# Side-chain replacements in a minibinder against an Acinetobacter SMI1/KNR4 family protein

The target, an SMI1/KNR4 family protein from Acinetobacter: MPFPLDEKFITAAEQQLGFTFPKKYKAKMQIENGGEFGISFSDEYEDGDDIEPWWLFSFQDTSDVKRTKRTMNHLIAENKTIREIEGFPENSIAIAYNHTGDYLLMRAEESLQLSEEIYLRRHEYSDFISLAANSIEDFLAQ

The starting design, an 86-residue minibinder: PPPFPSLSPIVLLAAFIVLASFLDRAERRGGGPFDHAYEELDRLYAELQRQGIDPEEYEDEYEDEDEDDEEVERQFRAVMRRLRAA

Backbone model:
Amino acid sequence: MPFPLDEKFITAAEQQLGFTFPKKYKAKMQIENGGEFGISFSDEYEDGDDIEPWWLFSFQDTSDVKRTKRTMNHLIAENKTIREIEGFPENSIAIAYNHTGDYLLMRAEESLQLSEEIYLRRHEYSDFISLAANSIEDFLAQ
Amino acid sequence: PPPFPSLSPIVLLAAFIVLASFLDRAERRGGGPFDHAYEELDRLYAELQRQGIDPEEYEDEYEDEDEDDEEVERQFRAVMRRLRAA
Repeated sequence: MPFPLDEKFITAAEQQLGFTFPKKYKAKMQIENGGEFGISFSDEYEDGDDIEPWWLFSFQDTSDVKRTKRTMNHLIAENKTIREIEGFPENSIAIAYNHTGDYLLMRAEESLQLSEEIYLRRHEYSDFISLAANSIEDFLAQ
Repeated sequence: PPPFPSLSPIVLLAAFIVLASFLDRAERRGGGPFDHAYEELDRLYAELQRQGIDPEEYEDEYEDEDEDDEEVERQFRAVMRRLRAA
């Protein structure tokens, strides 16, 4: 189970990335830094057979050794590699991943403010991005 | 120049503990080979020694009661990825 997170680590990540995270996302991450969840993307097939596990990237938390160990795969470190993928959307930050290399993204348009909306990028085609939810709260309630 | 210029001392220590803990478990279960991971462990140890940090003083951190094998492996893979990026 993920740990609560001091806001200072989110602020540090914003300063490193040059983006500002949306309010609902920051509120969620302060309560629970990361987490695992199951998402169904297909209602056309069968009941319950399309639940797909997803993991939120955590923010780096260096409060102590235990938290540092648990947040080794933090959002900043992972995005350094992910954003180098050919065709990865500009001004976008990956916030979650699954087993098949798909990502959930937040996007900034003209400002450096990342969206409340959550977008899905499938690994099969780099340019195909679809709206997954209107916010992290709506996404996790699914 | 330091071999891990982008990693702070607490991150270096945590990375060492993660690698050491994973490799100890993997060898007991007959896993391997992990030659590259052992090379990184040696590099981390040398850097910690250079900084005056003794990872043996943190032995209580090698076992985490809330970690299962899947979590330990996830941490290991994350460390290896971060060491390659550093």

The site centred on a helical stretch of the target carrying V65, K66, T68, K69 and R70, followed by M72, N73 and H74 in a loop and A77 and E78 in another helix. Lysine and arginine offer two kinds of contact, a positive tip for salt bridges and a hydrocarbon stem for packing.

In the starting binder, helix 1 laid I10, V11, A14, I17 and V18 along the target between T62 and K69. Helix 3 brought Y58 and E61 against target V65, and an acidic loop holding D64 and D66 met target K66 and R70. Helix 4 covered the target from M72 to E78 with A78, A79's precursor V79, R81 and R82.

All structures and binding effects here were predicted by a model, and experiments might show something different. Each candidate was built from and compared with the current lead, initially the starting design.

## Candidate 1: A14K

A14K gave a large predicted loss. The alanine in binder helix 1 had rested against target T68 and K69, and with lysine there the binder could not be placed reliably. A long, positive side chain probably lacked room and may have been repelled by target K69.

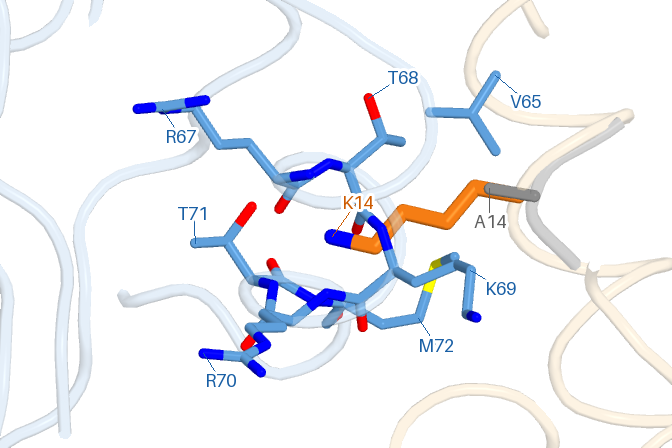
A14K overlaid on the earlier pose near target T68, K69 and M72, with the old side chain gray, the new one orange and target residues blue. Throughout, dashed lines are the polar contacts of just the one model drawn; the text counts only contacts that most of the models share.

## Candidate 2: D66T

D66T left the prediction essentially unchanged and was not kept. In the binder's acidic loop, a salt bridge to target R70 became a hydrogen bond, while binder V11 picked up target M72. A negative charge at position 66 appeared dispensable.

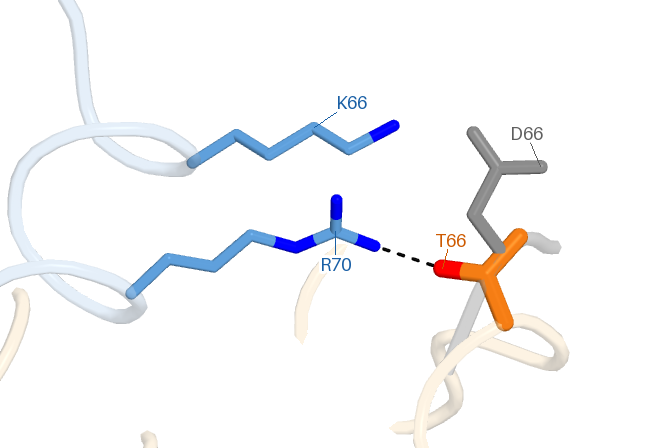
D66T beside target K66 and R70.

## Candidate 3: I10T+E61D+E67D+Q75V

I10T+E61D+E67D+Q75V came out far behind in the prediction. Binder I10 had covered target T62, D64 and V65, whereas threonine lay against target T68. Binder D61 preserved the glutamate's contacts, and D67 stayed peripheral. Target M72 gained binder V75 and V11 as partners but lost A78 and R82. Losing the isoleucine's packing was a plausible cost, though the four replacements could not be separated.

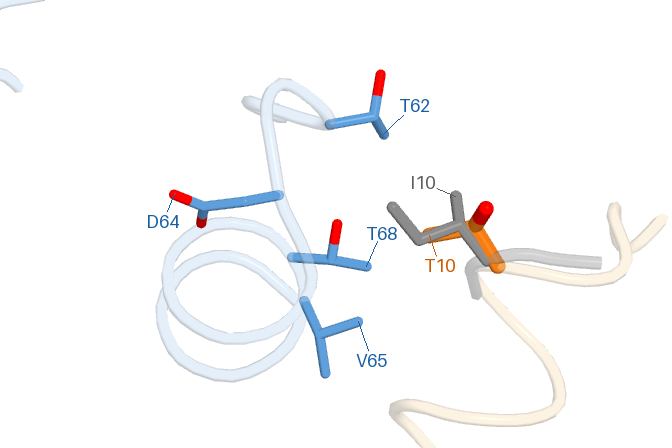
I10T with target T62, D64, V65 and T68.

## Candidate 4: A14S+E61S+D64V+Q75L

The predicted effect of A14S+E61S+D64V+Q75L was strongly negative. Binder S14 kept the alanine's contacts, and L75 settled against target R70. However, S61 no longer reached target V65, and V64 could not form the aspartate's salt bridges to target K66 and R70. Those losses may together have outweighed the new packing.

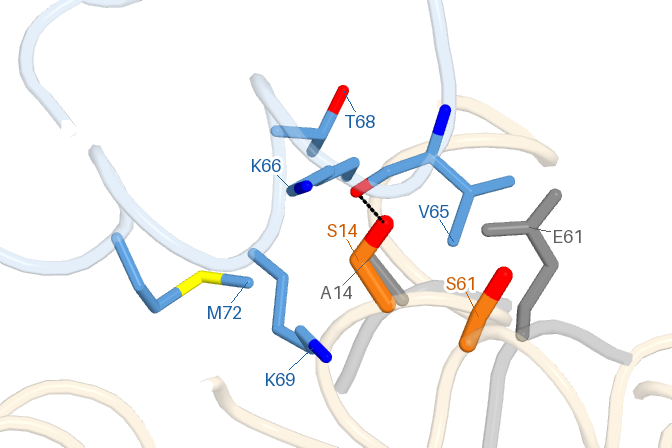
A14S and E61S near target V65, K66, T68 and K69.

## Candidate 5: L13Q+A15R+V18I+Q75A

L13Q+A15R+V18I+Q75A was predicted to destabilize the complex greatly. Of the original binder residues, only V18 had made a substantial contact, with target K69. No dependable binding arrangement emerged, so contacts could not explain the result. Adding polar side chains to the largely nonpolar helix 1 may have disturbed the binder's own packing.

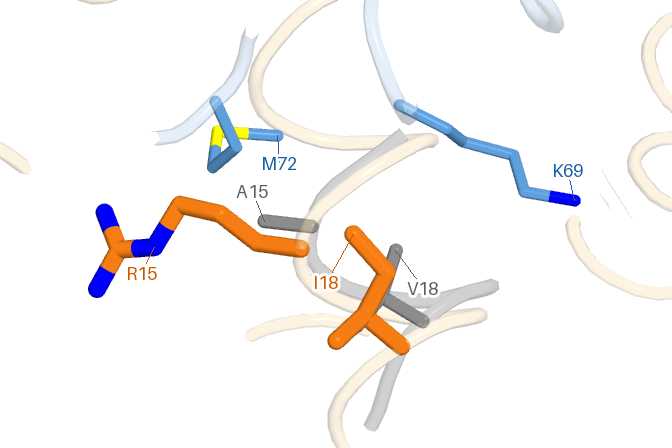
A15R and V18I superimposed on the earlier pose, with target K69 and M72.

## Candidate 6: A14Q+D66N+R74Q+R81K

A large predicted loss followed A14Q+D66N+R74Q+R81K. In the current lead, binder A14 sat against target T68 and K69, while D66 and R81 formed salt bridges with target R70 and E78, respectively. The candidate's position on the target was uncertain. Crowding at position 14 would fit the A14K result, but the other replacements may have contributed.

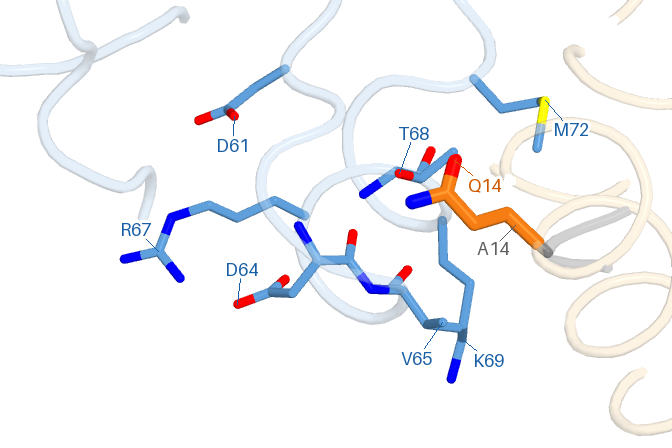
A14Q laid onto the earlier pose among target V65, T68, K69 and M72.

## Candidate 7: V79A

V79A produced a predicted gain and became the current lead. Both valine and alanine at this helix 4 position touched target M72, so the contacts did not reveal why. Alanine favors helices more than the β-branched valine does, and its smaller size may also have accommodated the methionine more easily.

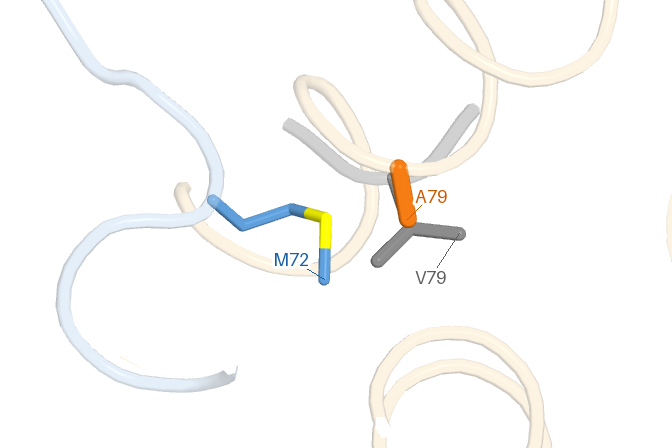
V79A next to target M72.

## Candidate 8: E67Y

E67Y came out about level in the prediction and was set aside. In the current lead, this binder loop glutamate formed a salt bridge with target R70. Tyrosine leaned on the same arginine, while binder E61 added packing with target K66 and a salt bridge to target K69. The new contacts apparently balanced the lost one.

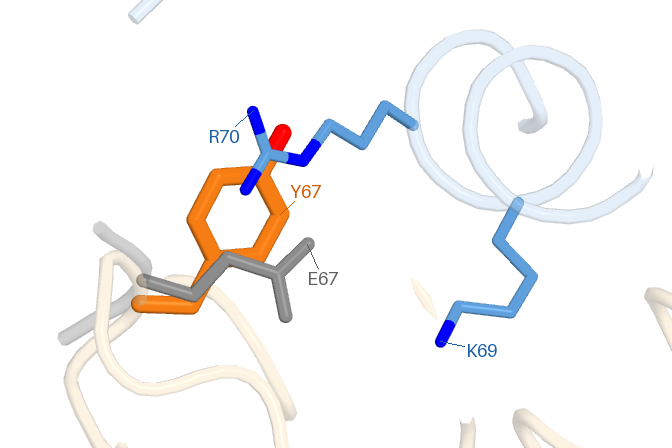
E67Y with target K69 and R70.

## Candidate 9: I10E

For I10E, the predicted effect was strongly negative. The isoleucine's contacts with target T62, D64 and V65 disappeared, and glutamate only grazed target T68. Binder L13 also left target V65, and the acidic loop's salt bridges moved from target R70 to K66 and K69. Despite the site's many positive charges, this spot seemed to need a nonpolar residue, perhaps because it lay between a valine and an aspartate of the target.

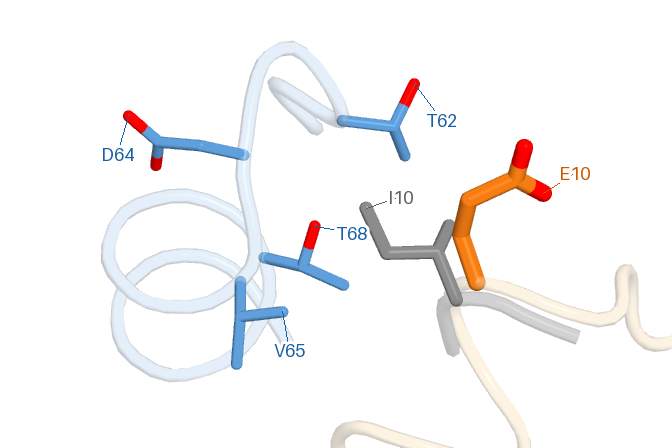
I10E near target T62, D64, V65 and T68.

## Candidate 10: D66E

D66E made no appreciable difference to the prediction, and the current lead stood. The longer acid kept the salt bridge to target R70, and binder E61 and E67 added contacts with target K66 and K69, respectively. As with D66T, this loop position looked tolerant.

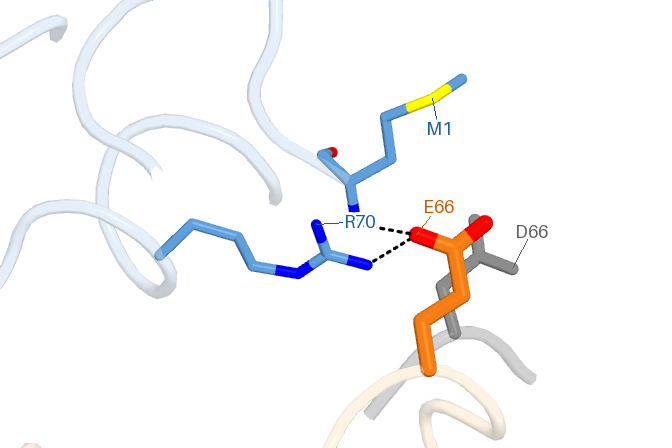
D66E shown with target M1 and R70.

## Candidate 11: I10Q+A14E+E70D+R81L

I10Q+A14E+E70D+R81L fell far behind in the prediction. Binder I10 and A14 had supplied nonpolar packing from helix 1, R81 had paired with target E78, and E70 had only skimmed target H99. No trustworthy pose was found. The single replacements at positions 10 and 14 made those the likeliest causes, without proving it here.

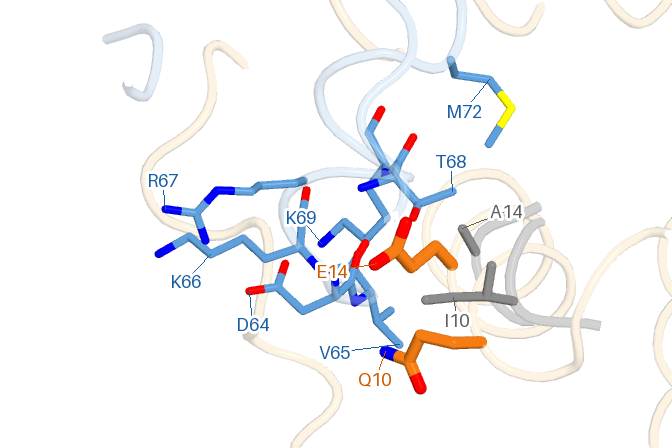
I10Q and A14E overlaid on the earlier pose near target D64, V65, T68 and K69.

## Candidate 12: E61K

E61K was predicted to destabilize the complex. The helix 3 glutamate had lain against target V65 and made a backbone hydrogen bond to target K69, but lysine held no lasting contact. Binder Y58 lost target V65 as Y62 took it up, and binder D66 lost its salt bridge. Repulsion from target K66 and K69 was a reasonable explanation.

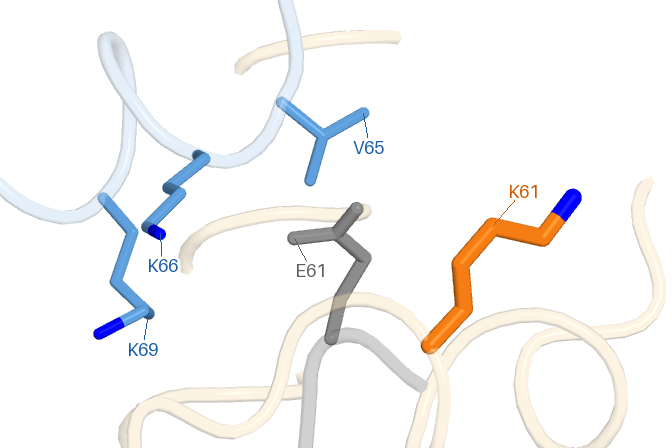
E61K beside target V65, K66 and K69.

## Candidate 13: A14K

A14K, now made alongside the retained V79A, brought a large predicted loss. Once more, the alanine's fit against target T68 and K69 gave way to a complex that could not be modelled with confidence. The change in helix 4 had evidently done nothing to accommodate lysine in helix 1.

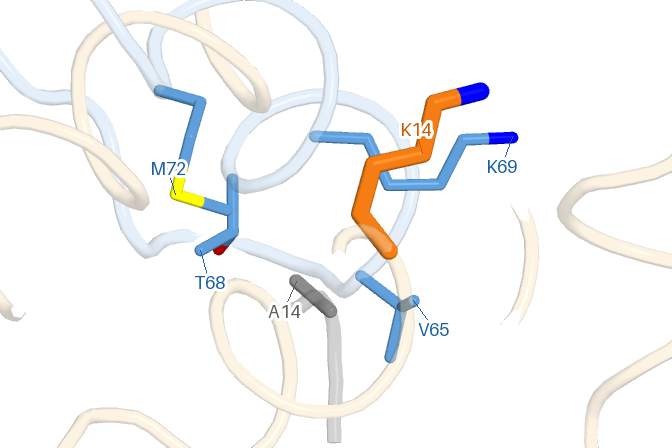
A14K placed on the earlier pose with target V65, T68, K69 and M72.

## Candidate 14: D64Q

The predicted effect of D64Q was negative. The binder loop's aspartate had formed a salt bridge with target R70, whereas glutamine merely brushed target K66, K69 and R70. It seemed to give up a charge pair with little in return, although binder E61 gained contact with target K66.

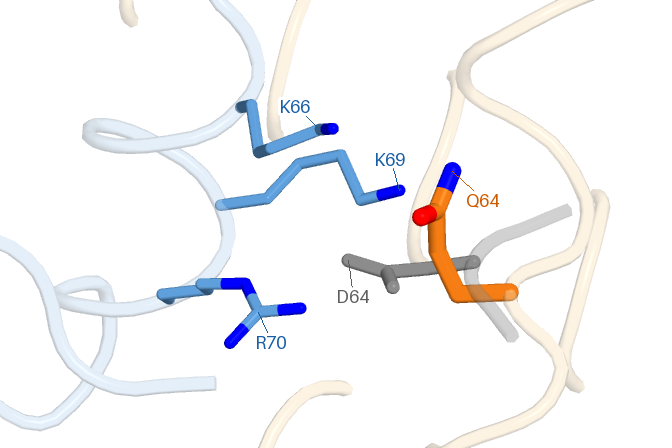
D64Q among target K66, K69 and R70.

## Candidate 15: D64W

D64W came out ahead in the prediction and joined V79A in the current lead. Tryptophan also gave up the salt bridge, but it lay against target K69 and R70, whose long side chains suit a broad aromatic ring. Binder E61 gained packing with target K66 and a salt bridge to K69, and binder Q75 bonded to the backbone of target R70, while binder I17 lost its contact. The contrast with glutamine suggested that enough packing could make up for the charge.

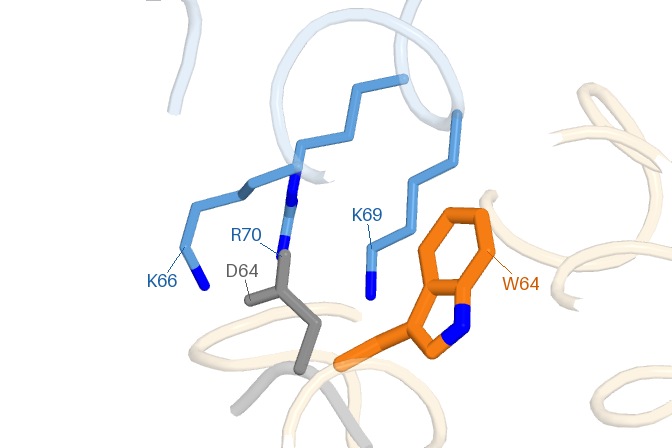
D64W among target K66, K69 and R70.

## Candidate 16: A78Q

A78Q was predicted to destabilize the complex severely. In helix 4, glutamine kept the alanine's contacts with target M72 and N73 and added a hydrogen bond to target E78. Elsewhere, binder W64 lost target K69, binder R74 lost target W55, and binder Q75 lost its bond to the backbone of target R70. The larger residue may have wedged neighbouring surfaces apart, costing more than its new bond was worth.

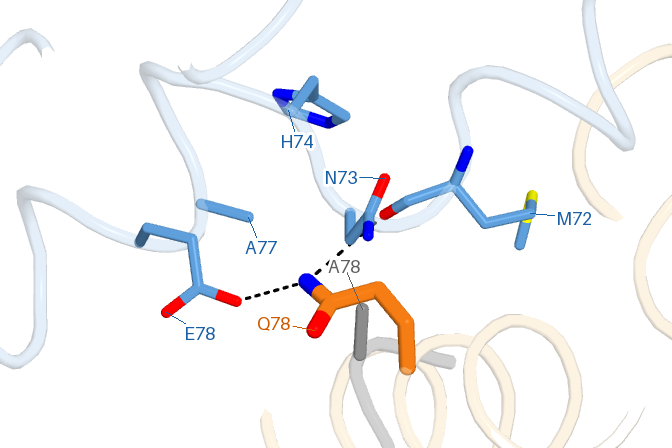
A78Q with target M72, N73 and E78.

## Candidate 17: E61L+W64D+Q75W+R82Q

E61L+W64D+Q75W+R82Q yielded a predicted gain and became the current lead, keeping V79A while undoing D64W. Binder L61 gave up the glutamate's salt bridges but retained packing with target V65 and K66 and the backbone hydrogen bond to K69. The restored D64 paired with target K66 and R70, and binder E67 gained a salt bridge to target K69.

In helix 4, W75 lost some of the glutamine's hydrogen bonds but spread across target K69, R70 and M72, still bonding to the R70 backbone. Binder Q82 exchanged the arginine's hydrogen bond to target H74 for one to the backbone of target M72. The combination may have allowed aromatic packing and loop salt bridges at once, but no single replacement could be credited.

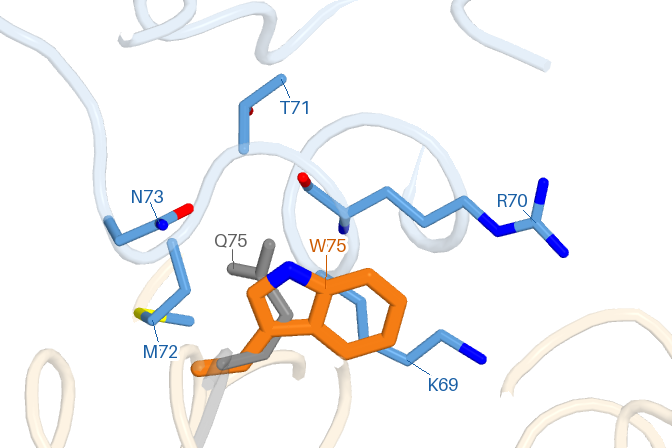
Q75W near target K69, R70, M72 and N73.

## Candidate 18: L13I+A15I+E67R+E70K

With L13I+A15I+E67R+E70K, the predicted effect was strongly negative. Binder I13 still touched target V65, and I15 reached target M72. However, R67 lost the glutamate's salt bridges to target K69 and R70, and neither it nor binder K70 found a steady partner. The binder shifted, losing contacts with target T62, K66 and W55. Charge reversal opposite a positive surface was a likely contributor, though it was not tested alone.

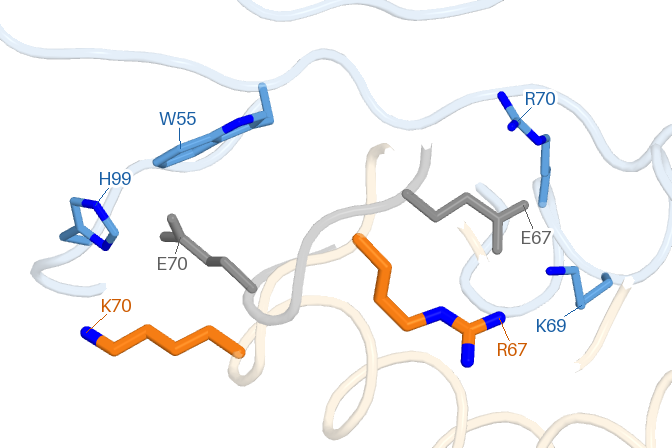
E67R and E70K with target W55, K69, R70 and H99.

## Candidate 19: L13E+A14G+Y58F+W75Y

L13E+A14G+Y58F+W75Y came out behind in the prediction. Binder E13 and F58 both stayed on target V65, but G14 lost most of the alanine's contact. Binder Y75 met target R70 and N73 without the tryptophan's reach to K69 and M72, and binder L61 lost its backbone hydrogen bond. Thinner packing at positions 14 and 75 may have mattered, despite new contacts from binder I17 and V18.

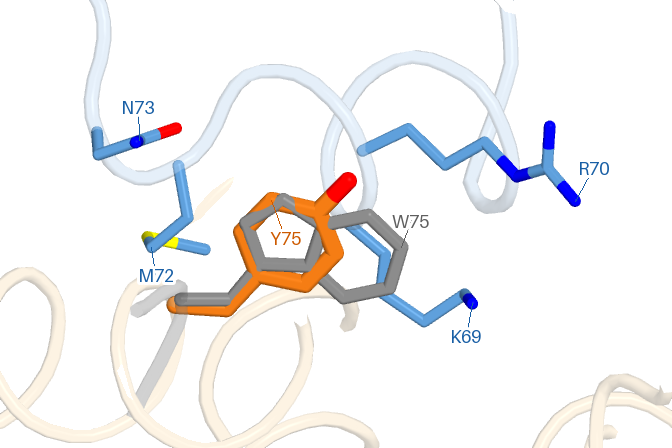
W75Y beside target K69, R70, M72 and N73.

## The resulting design: E61L+Q75W+V79A+R82Q

Candidate 17 was the best overall. It came out far ahead of the starting design in the prediction, with a confidently modelled interface.

Its sequence: PPPFPSLSPIVLLAAFIVLASFLDRAERRGGGPFDHAYEELDRLYAELQRQGIDPEEYEDLYEDEDEDDEEVERWFRAAMRQLRAA

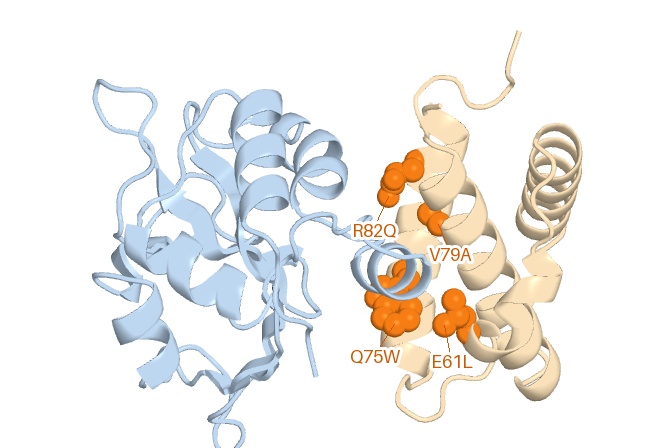
The whole final complex, with the target pale blue, the binder pale orange and side chains that differ from the start as orange spheres.

## What the predictions favored against this target

On binder helix 1, the predictions favored a nonpolar isoleucine at position 10, against target T62, D64 and V65, and alanine at position 14, against target T68 and K69. On helix 4, they favored alanines at 78 and 79 beside target M72. The best design also had leucine at 61 on target V65 and K66, tryptophan at 75 across target K69, R70 and M72, and glutamine at 82, although these were supported only as a group. Binder R74 and R81 extended the interface to target W55, Y97 and E78.

Opposite target K66, K69 and R70, the binder loop did best with acids or aromatic rings: aspartate or tryptophan at 64, and glutamate or tyrosine at 67. Position 66 was more forgiving. The changes to avoid were polar residues at 10, added bulk at 14 or 78, a residue at 64 that neither paired nor packed, and positive charge at 61 and probably at 67.